User: The target is a chemotaxis protein: MNAQRRNLIKAVLADLADLRGRVETIQSEEQDAFDNMPESLQATERGQANEAASEALDEALSAFDEIGSSLNEAMA
The starting binder is an antibody Fv: VH: EVKLVESGGGLVKPGGSLKLSCAASGFTFRHYYMSWVRQSPEKRLEWVAEVYRFGKSKYYPDTVTGRFTISRDNAKNILYLEMSSLRSEDTAMYYCTRVLKRPNAGGTFGYWGQGTLVTVSA VL: DILLTQSPASLSASVGETVTITCRASENVLNFLAWYQQKQGKSPQLLVYNADNLFEGVPSRFSGSGSDTQFSLKINTLQPEDFGTYYCQHGFFLPVTFGGGTKLEIK

Here is the predicted structure of the unmutated complex.
């Protein structure tokens, strides 16, 4: 790994970190939407869909972190 | 207002097992990633486990992979750390931490409990 | 793993002085660096995140700066309550690691 390629990976990691932050914001909005529902609506298909979406977003965030970890290893 | 209280530490022989608990209150537990951070007798800090909001994604450093398992009970607001095959180098104060909502990568630990001491000694 | 090297390892200063503690990362961590204060017998407490953002409740005499591989924590007008040990920590991507600490003694 040379200095130029390390700098290119650094730029990719910066973009990855920005995209991850945008996904995390979406998940926070999903969690807030669920919490603001009346308890009776939380148990419905609509409420359960919010929780399923939030869980899927956690899986996406996990994937971002795994990509970031691998790119860090490549720069070592 | 944010409160994290660890328990379950103690003295254990090498090769033994121990389960730590952390009772959380004062915040919506299921909204936060949670981590365990330990501090050795030499005062070195080491992150040792992290779990995401739904308890599915879990991460560990190489020093504890295969021996430690983090888990959480979002209904009871409890974080756990199961430790097995314990070694003398696992002797430390173990802190429960709430991860600051991640600013793009990795973790920053915004709130810490008082810690629970684990001593691994023959 | 990314290694964080703090300097100095220990420091003595008088109340009212300004001190600077440094943290060097073995790899580029962008601005994903945090600072913690640990007083004797207490758990660590977050001071600064993302290099230069003060955590809630932290006095404005604390400031962080730097990026990439070189970071500093500055404490203006030291107060008696500022003695203790200071740690840097990168939060770039897992695994996160901590520096070895800087012990600050007030005289």
């Amino acid at each position: 790994m040379n200095a130029q390629r390390r700098n290119l990976i650094k730029a990719v990691l910066a973009d990855l970190a920005d995209l991850r932050g945008r996904v995390e914001t979406i998940q926070s909005e999903e969690q807030d939407a669920f919490d603001n529902m009346p308890e009776s609506l939380q148990a419905t298909e609509r409420g359960q869909a919010n929780e399923a979406a939030s869980e899927a977003l956690d899986e996406a965030l996990s994937a971002f972190d795994e990509i970031g970890s691998s790119l860090n290893e490549a720069m070592a | 207002e944010v409160k994290l209280v660890e328990s379950g530490g103690g003295l254990v022989k090498p090769g033994g097992s121990l389960k730590l608990s952390c009772a959380a209150s004062g915040f919506t537990f299921r909204h936060y990633y949670m981590s365990w951070v330990r501090q050795s007798p030499e005062k070195r800090l080491e992150w040792v486990a992290e779990v995401y909001r739904f308890g599915k994604s879990k991460y560990y450093p190489d020093t504890v992979t295969g021996r430690f398992t983090i888990s959480r009970d979002n209904a009871k607001n409890i974080l756990y750390l199961e430790m097995s095959s314990l070694r003398s180098e696992d002797t430390a104060m173990y802190y429960c931490t709430r991860v600051l909502k991640r600013p793009n990568a990795g973790g920053t630990f915004g709130y810490w409990g008082q810690g629970t001491l684990v001593t691994v000694s023959a | 793993d990314i290694l964080l090297t703090q300097s100095p390892a220990s420091l003595s200063a008088s109340v009212g002085e300004t001190v600077t503690i440094t943290c060097r990362a073995s790899e580029n961590v962008l601005n994903f660096l945090a600072w913690y204060q640990q007083k004797q017998g207490k758990s660590p407490q977050l001071l600064v995140y993302n290099a230069d953002n003060l955590f809630e409740g932290v006095p404005s005499r604390f400031s962080g700066s730097g990026s990439d591989t070189q970071f500093s924590l500055k404490i203006n007008t030291l107060q008696p309550e500022d003695f203790g040990t200071y740690y840097c920590q990168h939060g770039f991507f897992l695994p996160v690691t901590f520096g070895g600490g800087t012990k600050l003694e007030i005289k």
Where do they meet?

Advisor: On a helical surface of the target. VH faces a largely acidic region including E24, D35, E55, D58, D65 and E66, while VL covers a more hydrophobic patch around L13, L16, A17 and G68. All structures and outcomes here come from computation rather than experiment. Numbering runs sequentially along each chain; binder residues carry VH or VL, and unprefixed residues are the target's.

User: What does VH Y33W + VH N104S do?

Advisor: The pair is predicted to impair binding, so the starting design remains the current lead. VH Y33 hydrogen-bonds to R20, whereas tryptophan rests against R20 and L61 and bonds to D58. VH S104 turns a glancing contact with R20 into a backbone hydrogen bond. These added contacts don't explain the setback, and this design alone cannot separate the mutations.

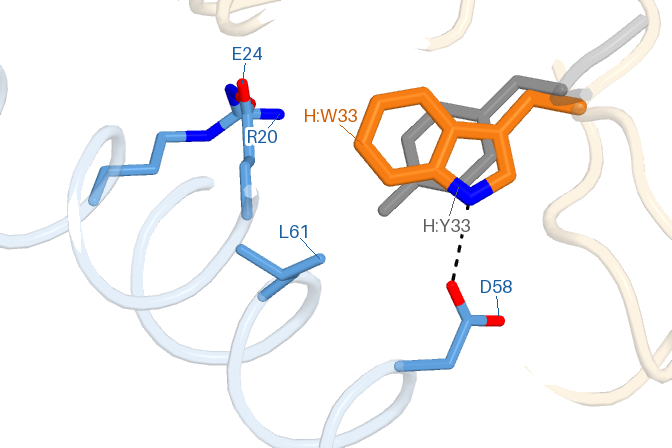
VH Y33W beside R20, E24, D58 and L61, with the old side chain gray, the new one orange and target residues blue. In every panel, a dashed line is a polar contact in that particular model; the text counts only contacts that most of the models share.

User: What about VH Y32F + VH T108R?

Advisor: The modelled interface improves, and both mutations carry forward. Neither position holds a lasting target contact before or after, though VL F92 now meets A17. Added positive charge might suit this acidic surface, but neither mutation can be credited individually.

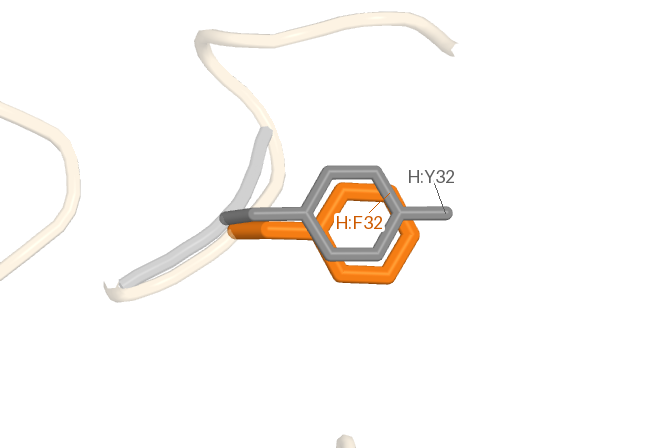
VH Y32F, with no target residue near enough to draw.

User: And VH H31Y + VH Y59T?

Advisor: The modelled interface deteriorates, and the pair is dropped. VH Y31 keeps histidine's contact with Q31 and hydrogen bond to D35, adding packing against D35. VH T59 loses tyrosine's hydrogen bonds to S62 and E66, and the bond from VH S57 to S62 also goes. Threonine's shorter reach is a plausible cause, though it is not isolated.

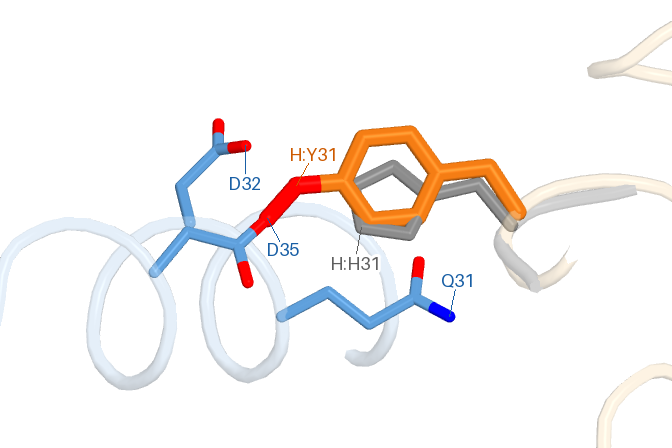
VH H31Y near Q31, D32 and D35.

User: How does VH Y52I fare?

Advisor: It is predicted to impair binding severely, so tyrosine stays. Isoleucine still lies against D58 and S62 but has no hydroxyl to bond with D65. Nearby in CDR-H2, VH F54 loses its packing against S54, and VH K56 against E55. The tyrosine appears both to anchor a carboxylate and to help seat the loop.

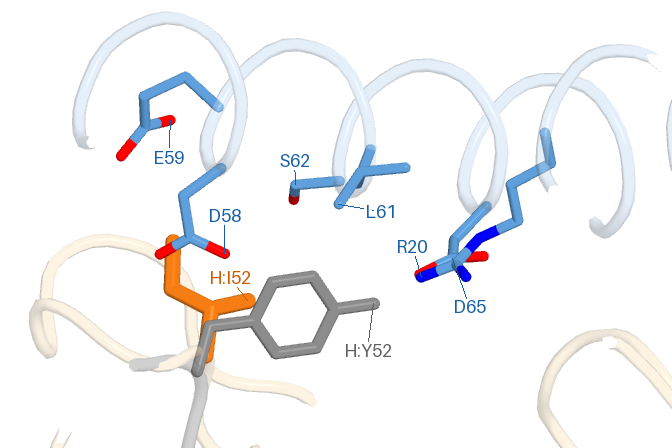
VH Y52I among R20, D58, E59, L61, S62 and D65.

User: What happens with VH R53T?

Advisor: This design's modelled interface deteriorates, leaving the current lead in place. Arginine forms salt bridges with E24 and D58, and both packs against and hydrogen-bonds to Q27. Threonine has only hydrogen bonds to D58, and VH K56 stops packing against E55. Threonine is probably too short to span the gap to Q27.

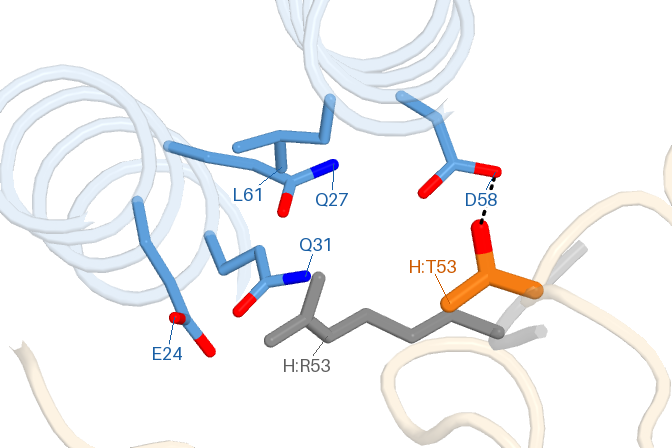
VH R53T with E24, Q27, Q31, D58 and L61.

User: And VL P95S?

Advisor: It is predicted to improve binding and joins the current lead. Proline has no stable target contact, and serine merely grazes N72. The gains lie elsewhere: VL F92 makes a backbone hydrogen bond to N72, VL L94 meets D65 and VH R102 meets G21, although VL F92 leaves A17. Removing proline's backbone constraint may let CDR-L3 settle more comfortably.

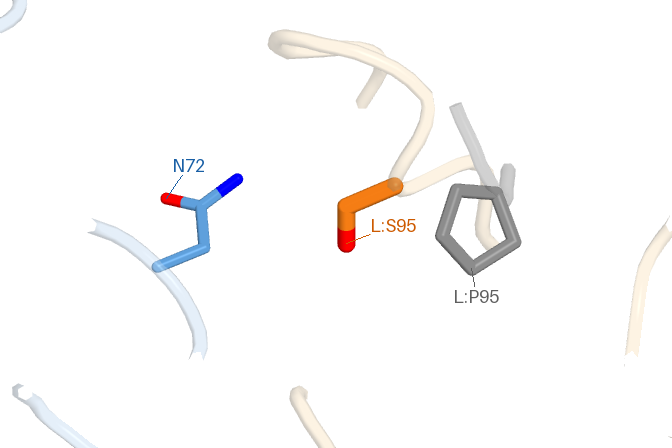
VL P95S next to N72.

User: What does VH N104S do alone?

Advisor: Predicted binding is essentially unchanged, and the mutation is not kept. Asparagine brushes A17, R20 and D65; serine brushes only R20. This points to tryptophan as the likelier problem in the earlier pair, although the background has since changed.

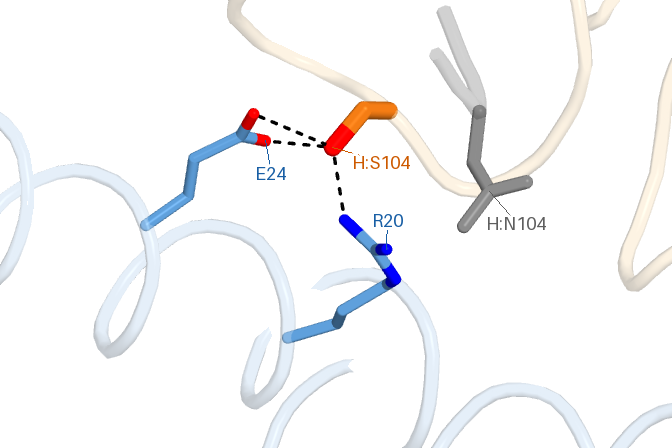
VH N104S near R20 and E24, with the old binder laid onto the new pose.

User: How about VL S95T?

Advisor: The modelled interface holds level, so serine stays. Threonine turns the faint contact with N72 into a hydrogen bond without evident benefit, perhaps because that bond only replaces one to water.

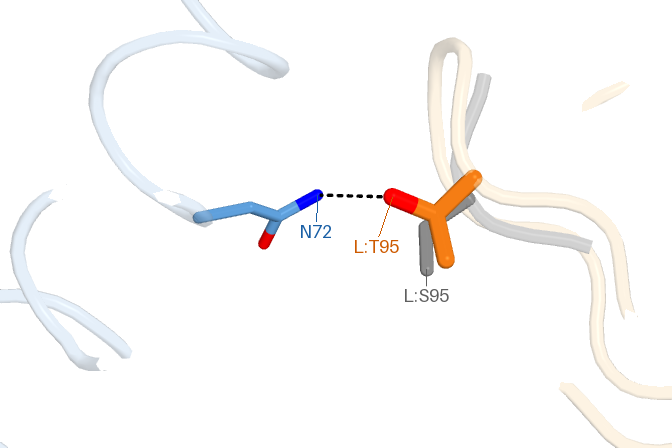
VL S95T beside N72.

User: And VH Y52G?

Advisor: The modelled interface deteriorates sharply, and the design is set aside. Glycine gives up the packing against D58 and S62 and the bond to D65. VH Y33 also loses its bond to R20, and VH Y59 loses its hold on E66. As with isoleucine, the damage spreads, suggesting that VH Y52 supports its neighbours.

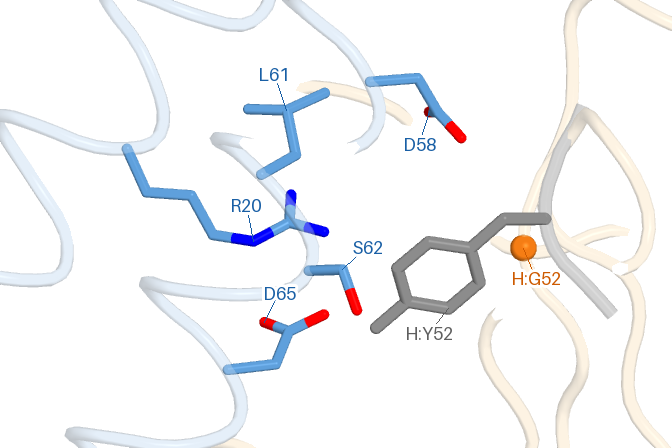
VH Y52G with R20, D58, L61, S62 and D65.

User: What comes of VH R53M?

Advisor: Predicted binding stays about the same, and arginine is retained. Methionine loses the E24 salt bridge and the hydrogen bonds to Q27 and Q31, while VH P103 comes off R20. However, it lies against both Q27 and D58 and preserves the backbone bond to D58. Set beside threonine, this suggests that length and packing matter more here than charge.

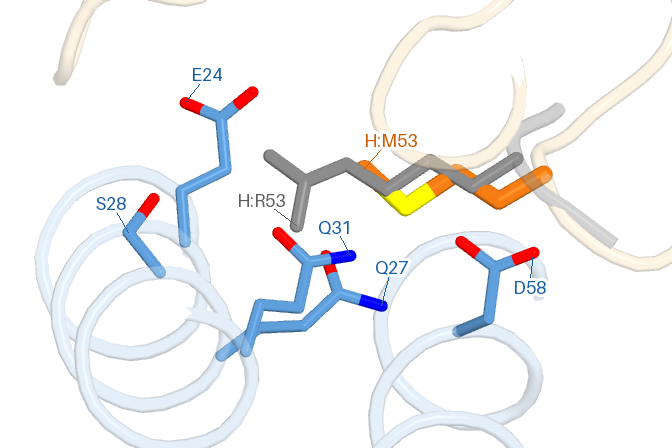
VH R53M among E24, Q27, S28, Q31 and D58.

User: What about VH Y33K + VL F93L?

Advisor: Together they are predicted to impair binding, so neither is adopted. Lysine gains a salt bridge to D65 but replaces the hydrogen bond to R20 with a positive charge close to that arginine. Leucine keeps D65 and G68 while losing L13, L16 and A17. Elsewhere, contacts form with F34 and E66, and others lapse at K10, R20 and G21. Charge repulsion, lost hydrophobic cover or both could be responsible.

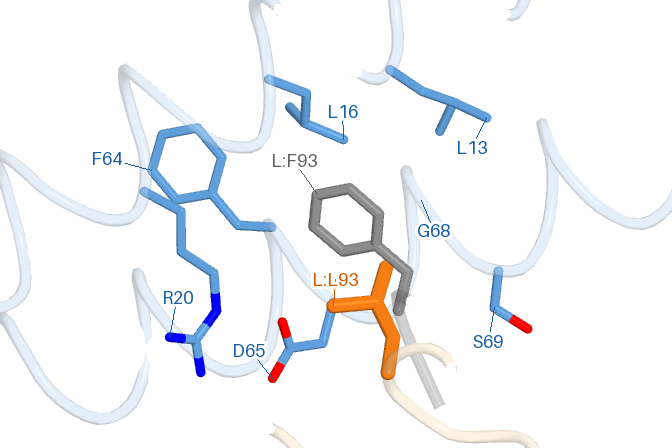
VL F93L near L13, L16, R20, F64, D65, G68 and S69.

User: And VL F92Y + VL F93Q?

Advisor: The modelled interface is about as good as before, and the current lead stands. VL Y92 keeps L13 and adds G68 but loses the backbone bond to N72. Of phenylalanine's contacts, VL Q93 retains only D65. Meanwhile VH S57 bonds to E59, VL L94 meets E66 and VH R102 shifts from G21 to E24. These gains may offset the missing ring.

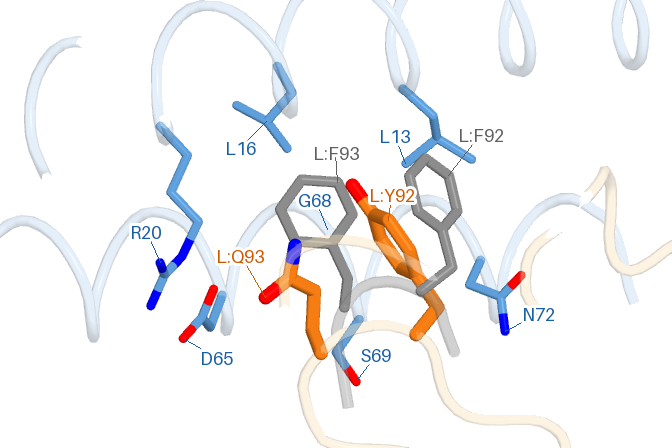
VL F92Y + VL F93Q with L13, L16, R20, D65, G68, S69 and N72.

User: How does VL F93Y do?

Advisor: It makes little difference to predicted binding, so phenylalanine remains. Tyrosine still covers L13, L16, A17 and G68, loses D65, and hydrogen-bonds to the backbone of L13 and A17. The cost of taking its hydroxyl out of water may cancel that gain.

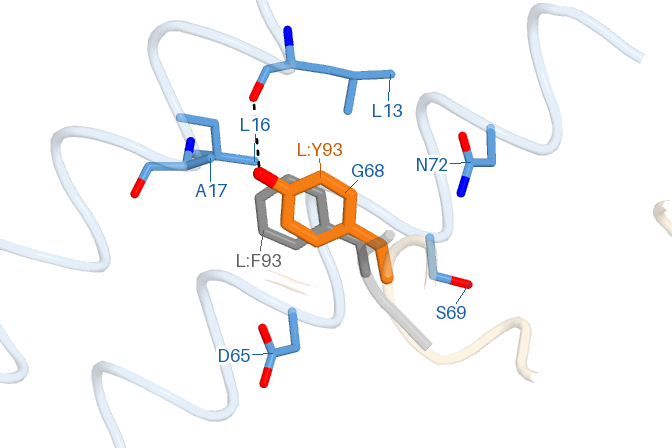
VL F93Y among L13, L16, A17, D65, G68, S69 and N72.

User: What happens with VH F54I?

Advisor: The modelled interface deteriorates, and the mutation is discarded. Phenylalanine lies across S54, E55 and D58, whereas isoleucine meets E55 and E59, and the salt bridge from VH K56 to E55 breaks. A flat ring seems to fit this helix surface better than a branched chain.

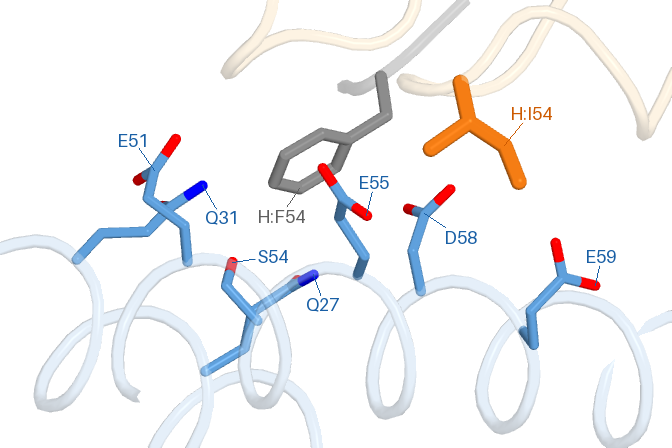
VH F54I with Q27, Q31, E51, S54, E55, D58 and E59.

User: And VL F92L?

Advisor: This mutation is predicted to improve binding, and the design becomes the current lead. Leucine keeps both the packing against L13 and the backbone bond to N72, so the contacts don't explain the gain. A smaller hydrophobic side chain may simply fit more easily.

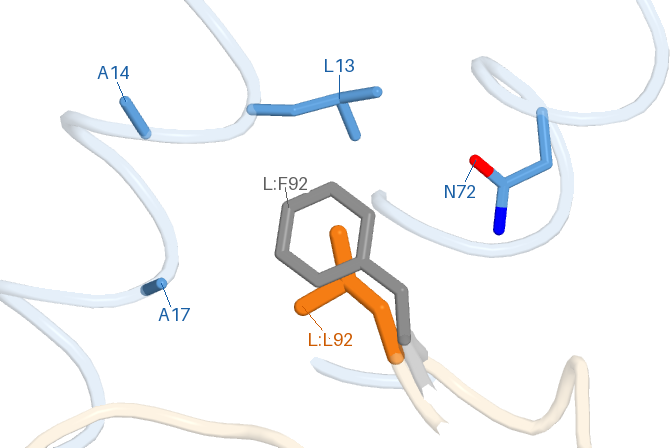
VL F92L beside L13, A14, A17 and N72.

User: What does VL S95A do?

Advisor: Predicted binding hardly moves, and serine is kept. Alanine skims N72 just as serine does, though VL E27 loses its salt bridge to K10. With serine, threonine and alanine performing alike, the earlier gain probably comes from removing proline.

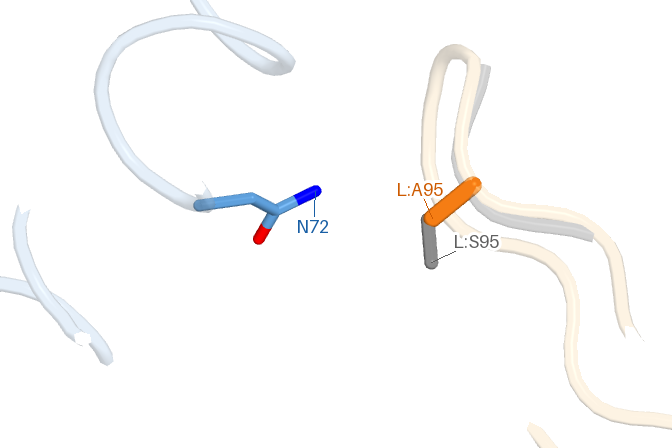
VL S95A next to N72.

User: Which design is best overall?

Advisor: The one carrying VH Y32F + VH T108R + VL F92L + VL P95S. Its modelled interface improves greatly on the starting design's and is predicted with confidence.
Its sequences are: VH: EVKLVESGGGLVKPGGSLKLSCAASGFTFRHFYMSWVRQSPEKRLEWVAEVYRFGKSKYYPDTVTGRFTISRDNAKNILYLEMSSLRSEDTAMYYCTRVLKRPNAGGRFGYWGQGTLVTVSA VL: DILLTQSPASLSASVGETVTITCRASENVLNFLAWYQQKQGKSPQLLVYNADNLFEGVPSRFSGSGSDTQFSLKINTLQPEDFGTYYCQHGLFLSVTFGGGTKLEIK

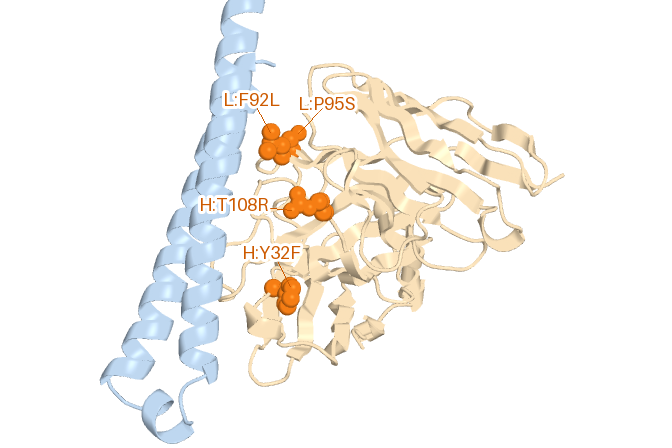
The final complex, with the target pale blue, the binder pale orange and side chains that differ from the start as orange spheres.

User: So what does this target want from a binder?

Advisor: The predictions favor a CDR-H2 seated on the acidic stretch from E55 to E66. That means tyrosine at VH 52 to reach D65, a long side chain such as arginine or methionine at VH 53 to span Q27 and D58, and a flat ring at VH 54. They also favor keeping VH Y33 for R20 and VH Y59 for S62 and E66, though that evidence comes from paired mutations. VH R30 and VH K56 supply salt bridges to D35 and E55.

On the hydrophobic patch, they favor leucine at VL 92 against L13, with a small residue other than proline at VL 95. Phenylalanine or tyrosine at VL 93 covers L13, L16 and A17, although glutamine is tolerated alongside VL Y92.

They disfavor removing the ring at VH 52 or VH 54, shortening VH 53 to threonine and, less certainly, placing extra bulk or positive charge at VH 33 beside R20.